The starting design was a 78-residue helical minibinder against a DUF2591 domain-containing protein from Alphaproteobacteria. All structures and binding effects described here were computed; none was measured.

Target sequence: MSAPQTVADVLEAAAKLIEPEGAWTQGSLARDENGRMVLPRDADACCWCASGAIMHYGGDAPNDAWSNFSATIGGVIPHWNDHQGRTQAEVVAKLREAAALAREQGL

Starting binder: MSEVSKVIREHLDEFEDYIKKNAGKLSDEEIAKKAKEVVNRMVKKIKEVDPNMSEKELKQITMQVYIQFGFIVDDILK

Modelled complex:
Amino acid sequence: MSAPQTVADVLEAAAKLIEPEGAWTQGSLARDENGRMVLPRDADACCWCASGAIMHYGGDAPNDAWSNFSATIGGVIPHWNDHQGRTQAEVVAKLREAAALAREQGL
Amino acid sequence: MSEVSKVIREHLDEFEDYIKKNAGKLSDEEIAKKAKEVVNRMVKKIKEVDPNMSEKELKQITMQVYIQFGFIVDDILK
Repeated sequence: MSAPQTVADVLEAAAKLIEPEGAWTQGSLARDENGRMVLPRDADACCWCASGAIMHYGGDAPNDAWSNFSATIGGVIPHWNDHQGRTQAEVVAKLREAAALAREQGL
Repeated sequence: MSEVSKVIREHLDEFEDYIKKNAGKLSDEEIAKKAKEVVNRMVKKIKEVDPNMSEKELKQITMQVYIQFGFIVDDILK
């Protein structure tokens, strides 16, 4: 299975990655099942923040997708993701919104 | 893959332990210097365990480690 190839594909894949209950986190790019901080592509990773979910994928598109998502939220992704009161549902929805916008732009 | 991930985790742990041990005693400059030292050793070890890793992938790992060091500092010092 190849890595997502476009900005839109990366953003949708990130949304799907963190959509399951317990798959979203704050305060780290990713965590293992014991809550320990790991990098996004670590085989033990089981939850990701928005940045970590985007960076989970290989290839060229994740860097552009990360920048695109920052522009969509109008700010620094970790600060937005870690905001008090932020929910998993909000992050998933925003990633899908950004994916739809990128797709409209041919990204 | 598994070996590279172990190297990365070991260096994340080393940095975290350093920040915990020296909490309250570090300037931003000292933290940045330590982060660079740990990353340089990590890169050297990654090249030993995966000599065929592309420079592009190694740069991506390095960037992610620096980002993660920021989370570690915020977690301990905030």

The binder met the target with two helices. On helix 1, I8 rested against target L39, R9 formed salt bridges with target D32, D42 and D44, and D13 paired with target R36. On helix 3, Q64, I67, F71 and D75 covered a largely nonpolar surface that included target L29, M37, L39 and P78. Binder Q68 hydrogen-bonded to the target's S28 and L29 backbone, while binder K56 paired with target D60. Each round altered the best design so far, called the parent sequence.

Round 1 combined I67->Y and Q68->F, which the model suggested left affinity far lower than before. The variant could not be placed reliably on the target. Phenylalanine cannot make the hydrogen bonds of binder Q68, a plausible cost, although the bulkier tyrosine may also have mattered.

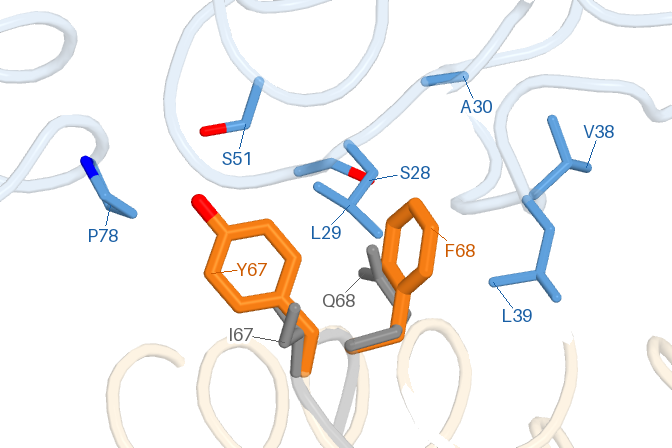
Binder Q68->F and I67->Y overlaid on the parent's pose near target S28, L29 and L39, with old side chains gray, new ones orange and target residues blue. Dashes in these pictures mark polar contacts in a single prediction; some don't hold up in repeat predictions, and the text doesn't count them.

In round 2, R9->E and F71->D pushed predicted binding sharply downward. No dependable binding geometry emerged. In the parent's arrangement, E9 would have faced three target aspartates and D71 would have brought charge against target L29 and P78, so either swap could have been responsible.

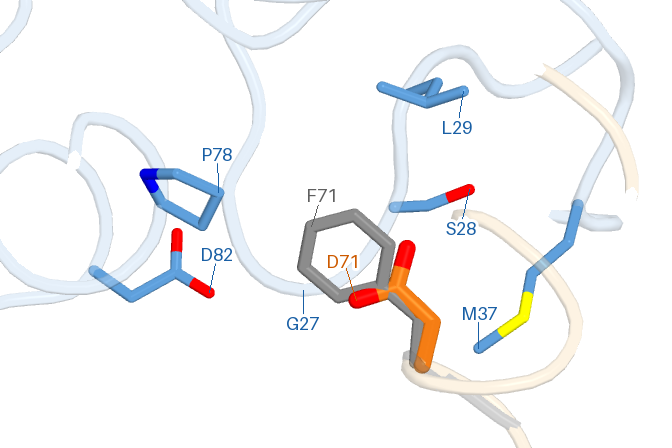
Binder F71->D overlaid on the parent's pose near target G27, S28, L29 and P78.

Round 3's swaps, Q64->I, I67->F and Q68->M, badly hurt modelled binding. The binder's position became uncertain, leaving no new contacts to interpret. As in round 1, the polar amide of binder Q68 was gone, but its role was not isolated.

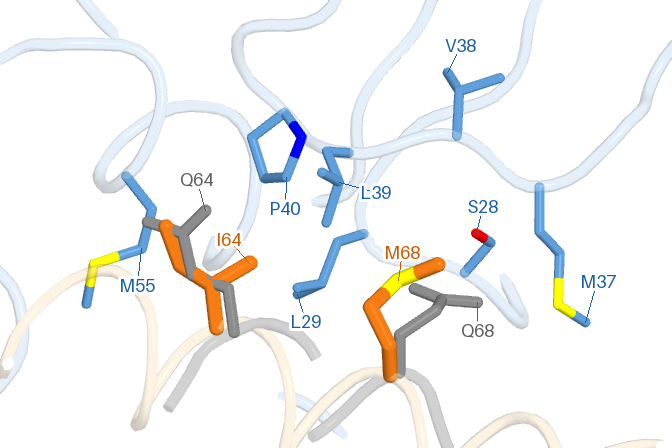
Binder Q68->M and Q64->I beside target S28, L29, L39 and M55.

Relative to the parent sequence, R9->W in round 4 greatly weakened the predicted association. Tryptophan leaned on target R36 but gave up the salt bridges to target D32, D42 and D44, and binder D13 lost its own bridge. Aromatic packing apparently could not replace a positive charge beside this acidic patch.

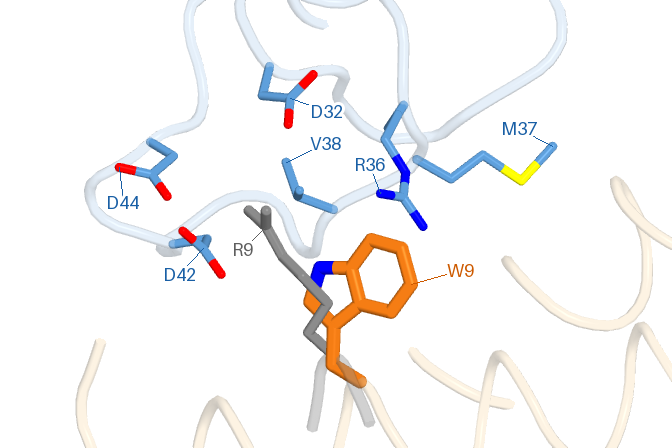
Binder R9->W among target D32, R36, D42 and D44.

For round 5, the model put affinity far lower with L12->E and D75->G. Binder L12 had only grazed target M37 and L39, and glutamate grazed M37 alone. Glycine gave up D75's contact with target M37, while binder R9 lost two salt bridges. Charge beside a nonpolar surface and glycine's tendency to loosen helices were both possible causes.

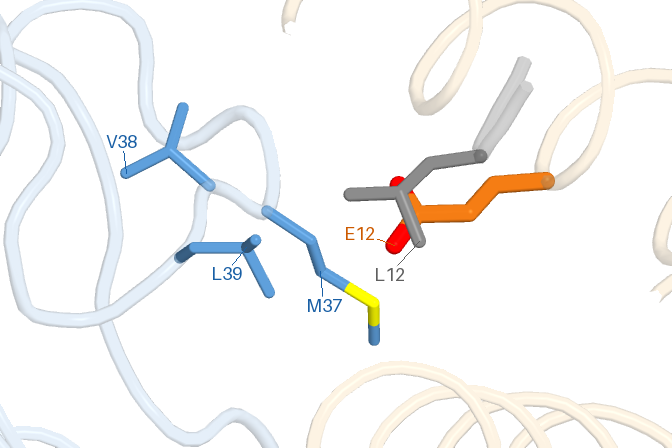
Binder L12->E next to target M37, V38 and L39.

Round 6 tried Q60->N, which moved predicted binding upward. Glutamine had merely brushed target G59 and N63, whereas asparagine hydrogen-bonded to the latter. Being one carbon shorter probably positioned the same amide group better. This variant became the parent sequence.

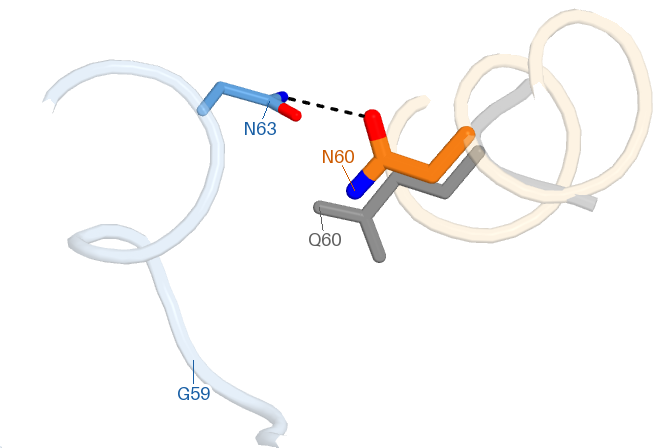
Binder Q60->N near target G59 and N63.

In round 7, D13->E and F71->M helped computed binding. Methionine kept phenylalanine's contacts with target G27, S28, L29 and P78, while position 13 lost its salt bridge to target R36. Binder L12 and E16 settled against target M37 and binder Q68 bonded to the target's G27 backbone, although binder N60's hydrogen bond disappeared. Flexible methionine may have eased this adjustment, but neither swap was tested alone. Both were carried forward.

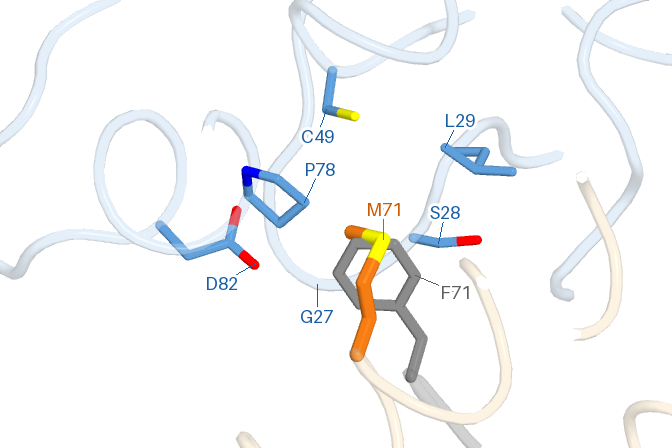
Binder F71->M against target G27, S28, L29 and P78.

Compared with that new parent, round 8's L12->K and I72->T left the modelled association much weaker. Lysine retained leucine's contact with target M37 but not V38, and threonine lost isoleucine's hold on target M37. This stretch of target strand seemed to prefer nonpolar partners at these positions.

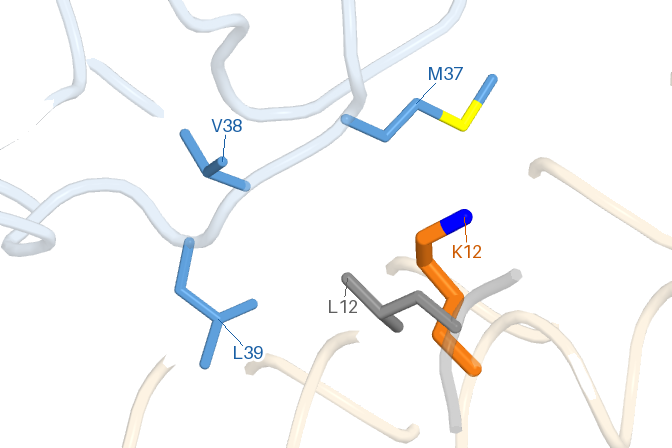
Binder L12->K alongside target M37, V38 and L39.

Round 9 paired K56->Y with Q64->D, and the model indicated much lower affinity. Tyrosine gave up lysine's salt bridge to target D60. Aspartate gained one to target R41 and stayed against target L39 and M55, but lost target P40. A new charge pair evidently did not guarantee a net gain.

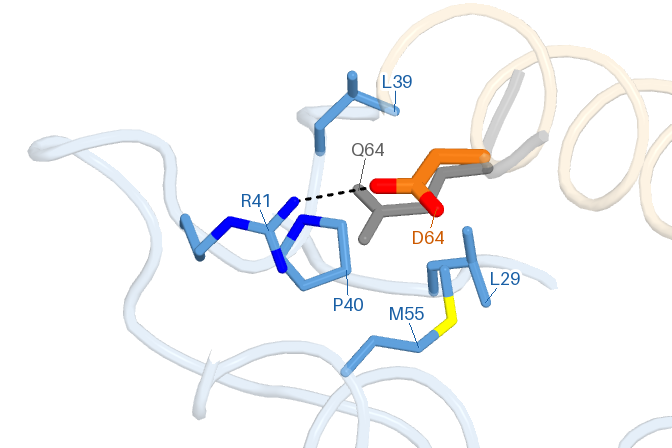
Binder Q64->D among target L39, P40, R41 and M55.

In round 10, M63->F moved predicted binding essentially nowhere. Methionine had skimmed target N63, and phenylalanine lay against target W66. The added aromatic contact brought no clear benefit, so the parent sequence stayed.

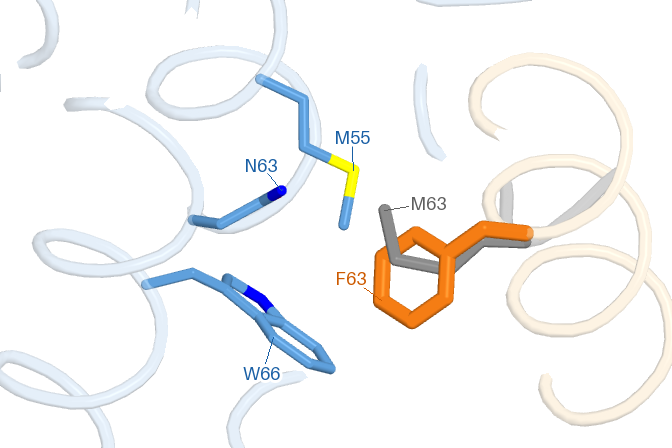
Binder M63->F near target M55, N63 and W66.

The E16->F and I61->Q swaps of round 11 severely hurt predicted binding. Binder E16 had rested on target M37, and binder I61 had lightly touched target L39. The variant found no convincing placement, and those modest contacts did not explain so large a loss.

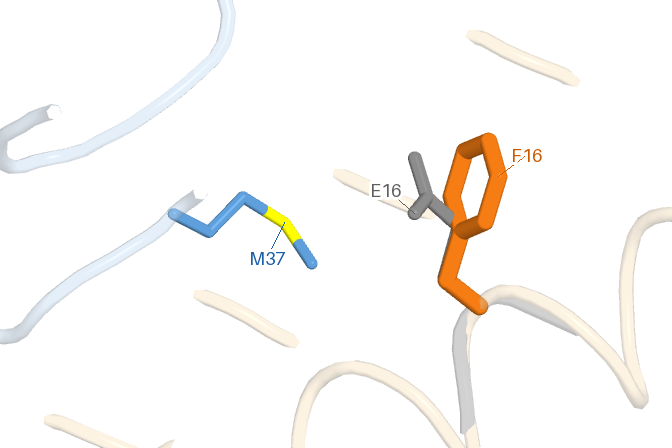
Binder E16->F overlaid on the parent's pose beside target M37.

Round 12 introduced Q64->D, Q68->F and D74->L, greatly weakening the computed association relative to the parent. Aspartate again bridged to target R41. Phenylalanine spread over the target's S28, L29 and M37 to L39, but forfeited glutamine's hydrogen bonds. Leucine likewise traded a hydrogen bond to target H79 for packing. Broader nonpolar contact seemed a poor substitute for well-placed polar groups.

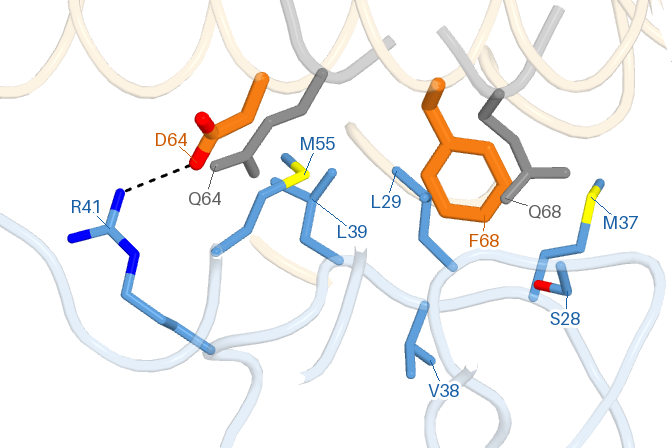
Binder Q68->F and Q64->D with target S28, L29, M37, L39 and R41.

According to the model, I72->S in round 13 left affinity far below the parent's. Serine did not maintain isoleucine's contact with target M37, and binder Q64 slipped off target P40 and M55. This single swap, consistent with the earlier threonine, suggested that position 72 needed a sizeable hydrophobic side chain.

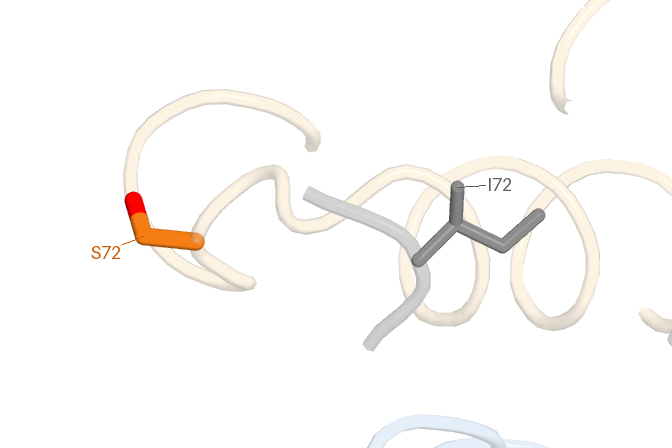
Binder I72->S, with the old binder overlaid on the new pose and no target residue near enough to draw.

In round 14, I8->F and M63->V pushed expected binding downward. Phenylalanine added target V38 to the existing contact with target L39, while valine made no lasting contact. Binder Q64 and V65 both came off target L39, so the larger ring may have disturbed the packing around it.

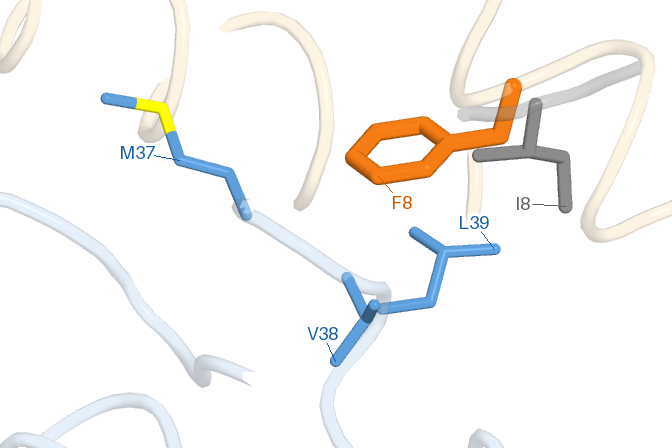
Binder I8->F beside target M37, V38 and L39.

Round 15 brought I8->W, R9->V and E13->D, which did heavy damage to modelled binding. Tryptophan reached target D42 as well as L39, and aspartate restored the bridge to target R36. Valine, however, lost arginine's bridge to target D44, again suggesting that the charge at position 9 mattered.

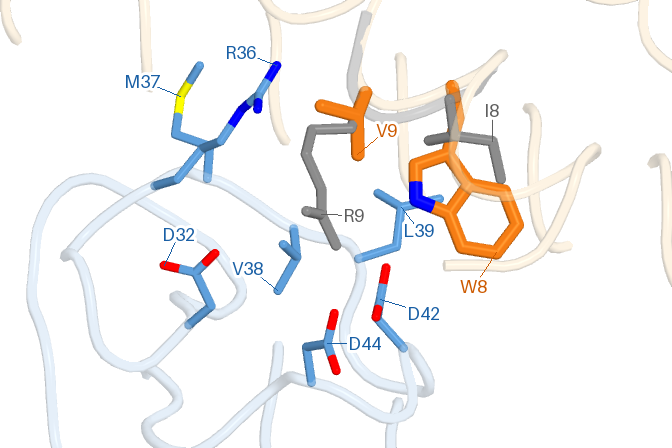
Binder R9->V and I8->W near target R36, L39, D42 and D44.

Against the parent sequence, E13->Y, I72->L and D75->N in round 16 strengthened the predicted association. Where glutamate had scarcely reached target R36 and M37, tyrosine lay against both and hydrogen-bonded to the M37 backbone. Leucine preserved the hydrophobic contact with target M37, and asparagine came lightly against target G27 and D82. Tyrosine's ring and hydroxyl offered a plausible explanation, though the credit could not be divided. All three swaps were kept.

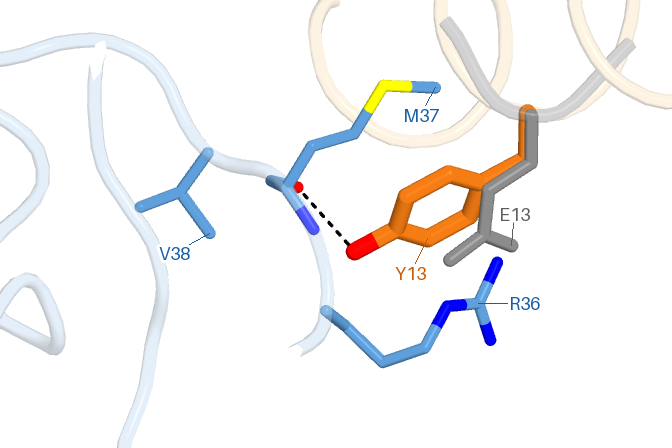
Binder E13->Y alongside target R36, M37 and V38.

Round 17 tested R9->K, Y13->M and M71->F, and the model suggested lower affinity than before. Lysine kept the bridges to target D42 and D44 but lost arginine's packing on target V38. Methionine surrendered tyrosine's packing and hydrogen bond, while phenylalanine added a contact with target M37. The helix 1 losses may have outweighed that gain.

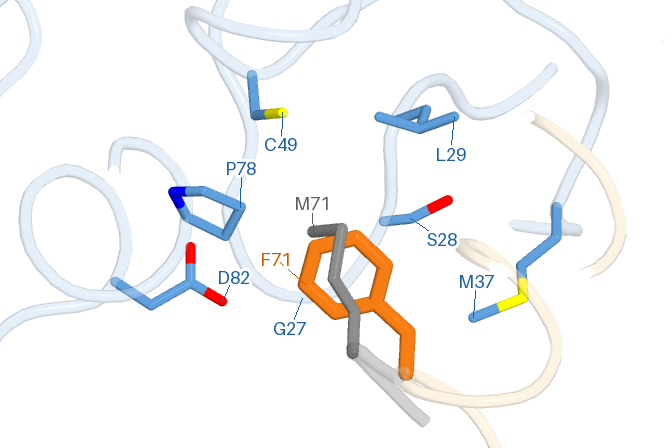
Binder M71->F among target G27, S28, L29, M37 and P78.

The best design overall came from round 16 and was predicted to bind far better than the start. Its net changes were D13->Y, Q60->N, F71->M, I72->L and D75->N.

Final binder: MSEVSKVIREHLYEFEDYIKKNAGKLSDEEIAKKAKEVVNRMVKKIKEVDPNMSEKELKNITMQVYIQFGMLVDNILK

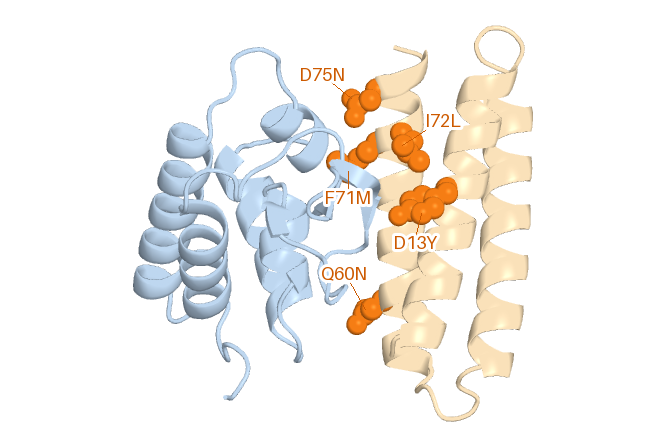
The whole final complex, with the target pale blue, the binder pale orange and side chains that differ from the start as orange spheres.

Taken together, the predictions favored a binder that covered the target's M37, V38 and L39 with aliphatic side chains at positions 8, 12 and 72, and met target D42 and D44 with arginine at 9. They also favored retaining binder Q68 for hydrogen bonds to the target's S28 loop, Q64 for packing, and K56 and D74 for polar contacts, though these were only changed in combinations. Asparagine suited binder position 60, and the best combinations had tyrosine at 13 and methionine at 71. The clearest things to avoid were removing the positive charge at 9 and putting a small polar residue at 72, while variants with a charge at 12 or a hydrophobic residue at 68 also consistently fared poorly in the model.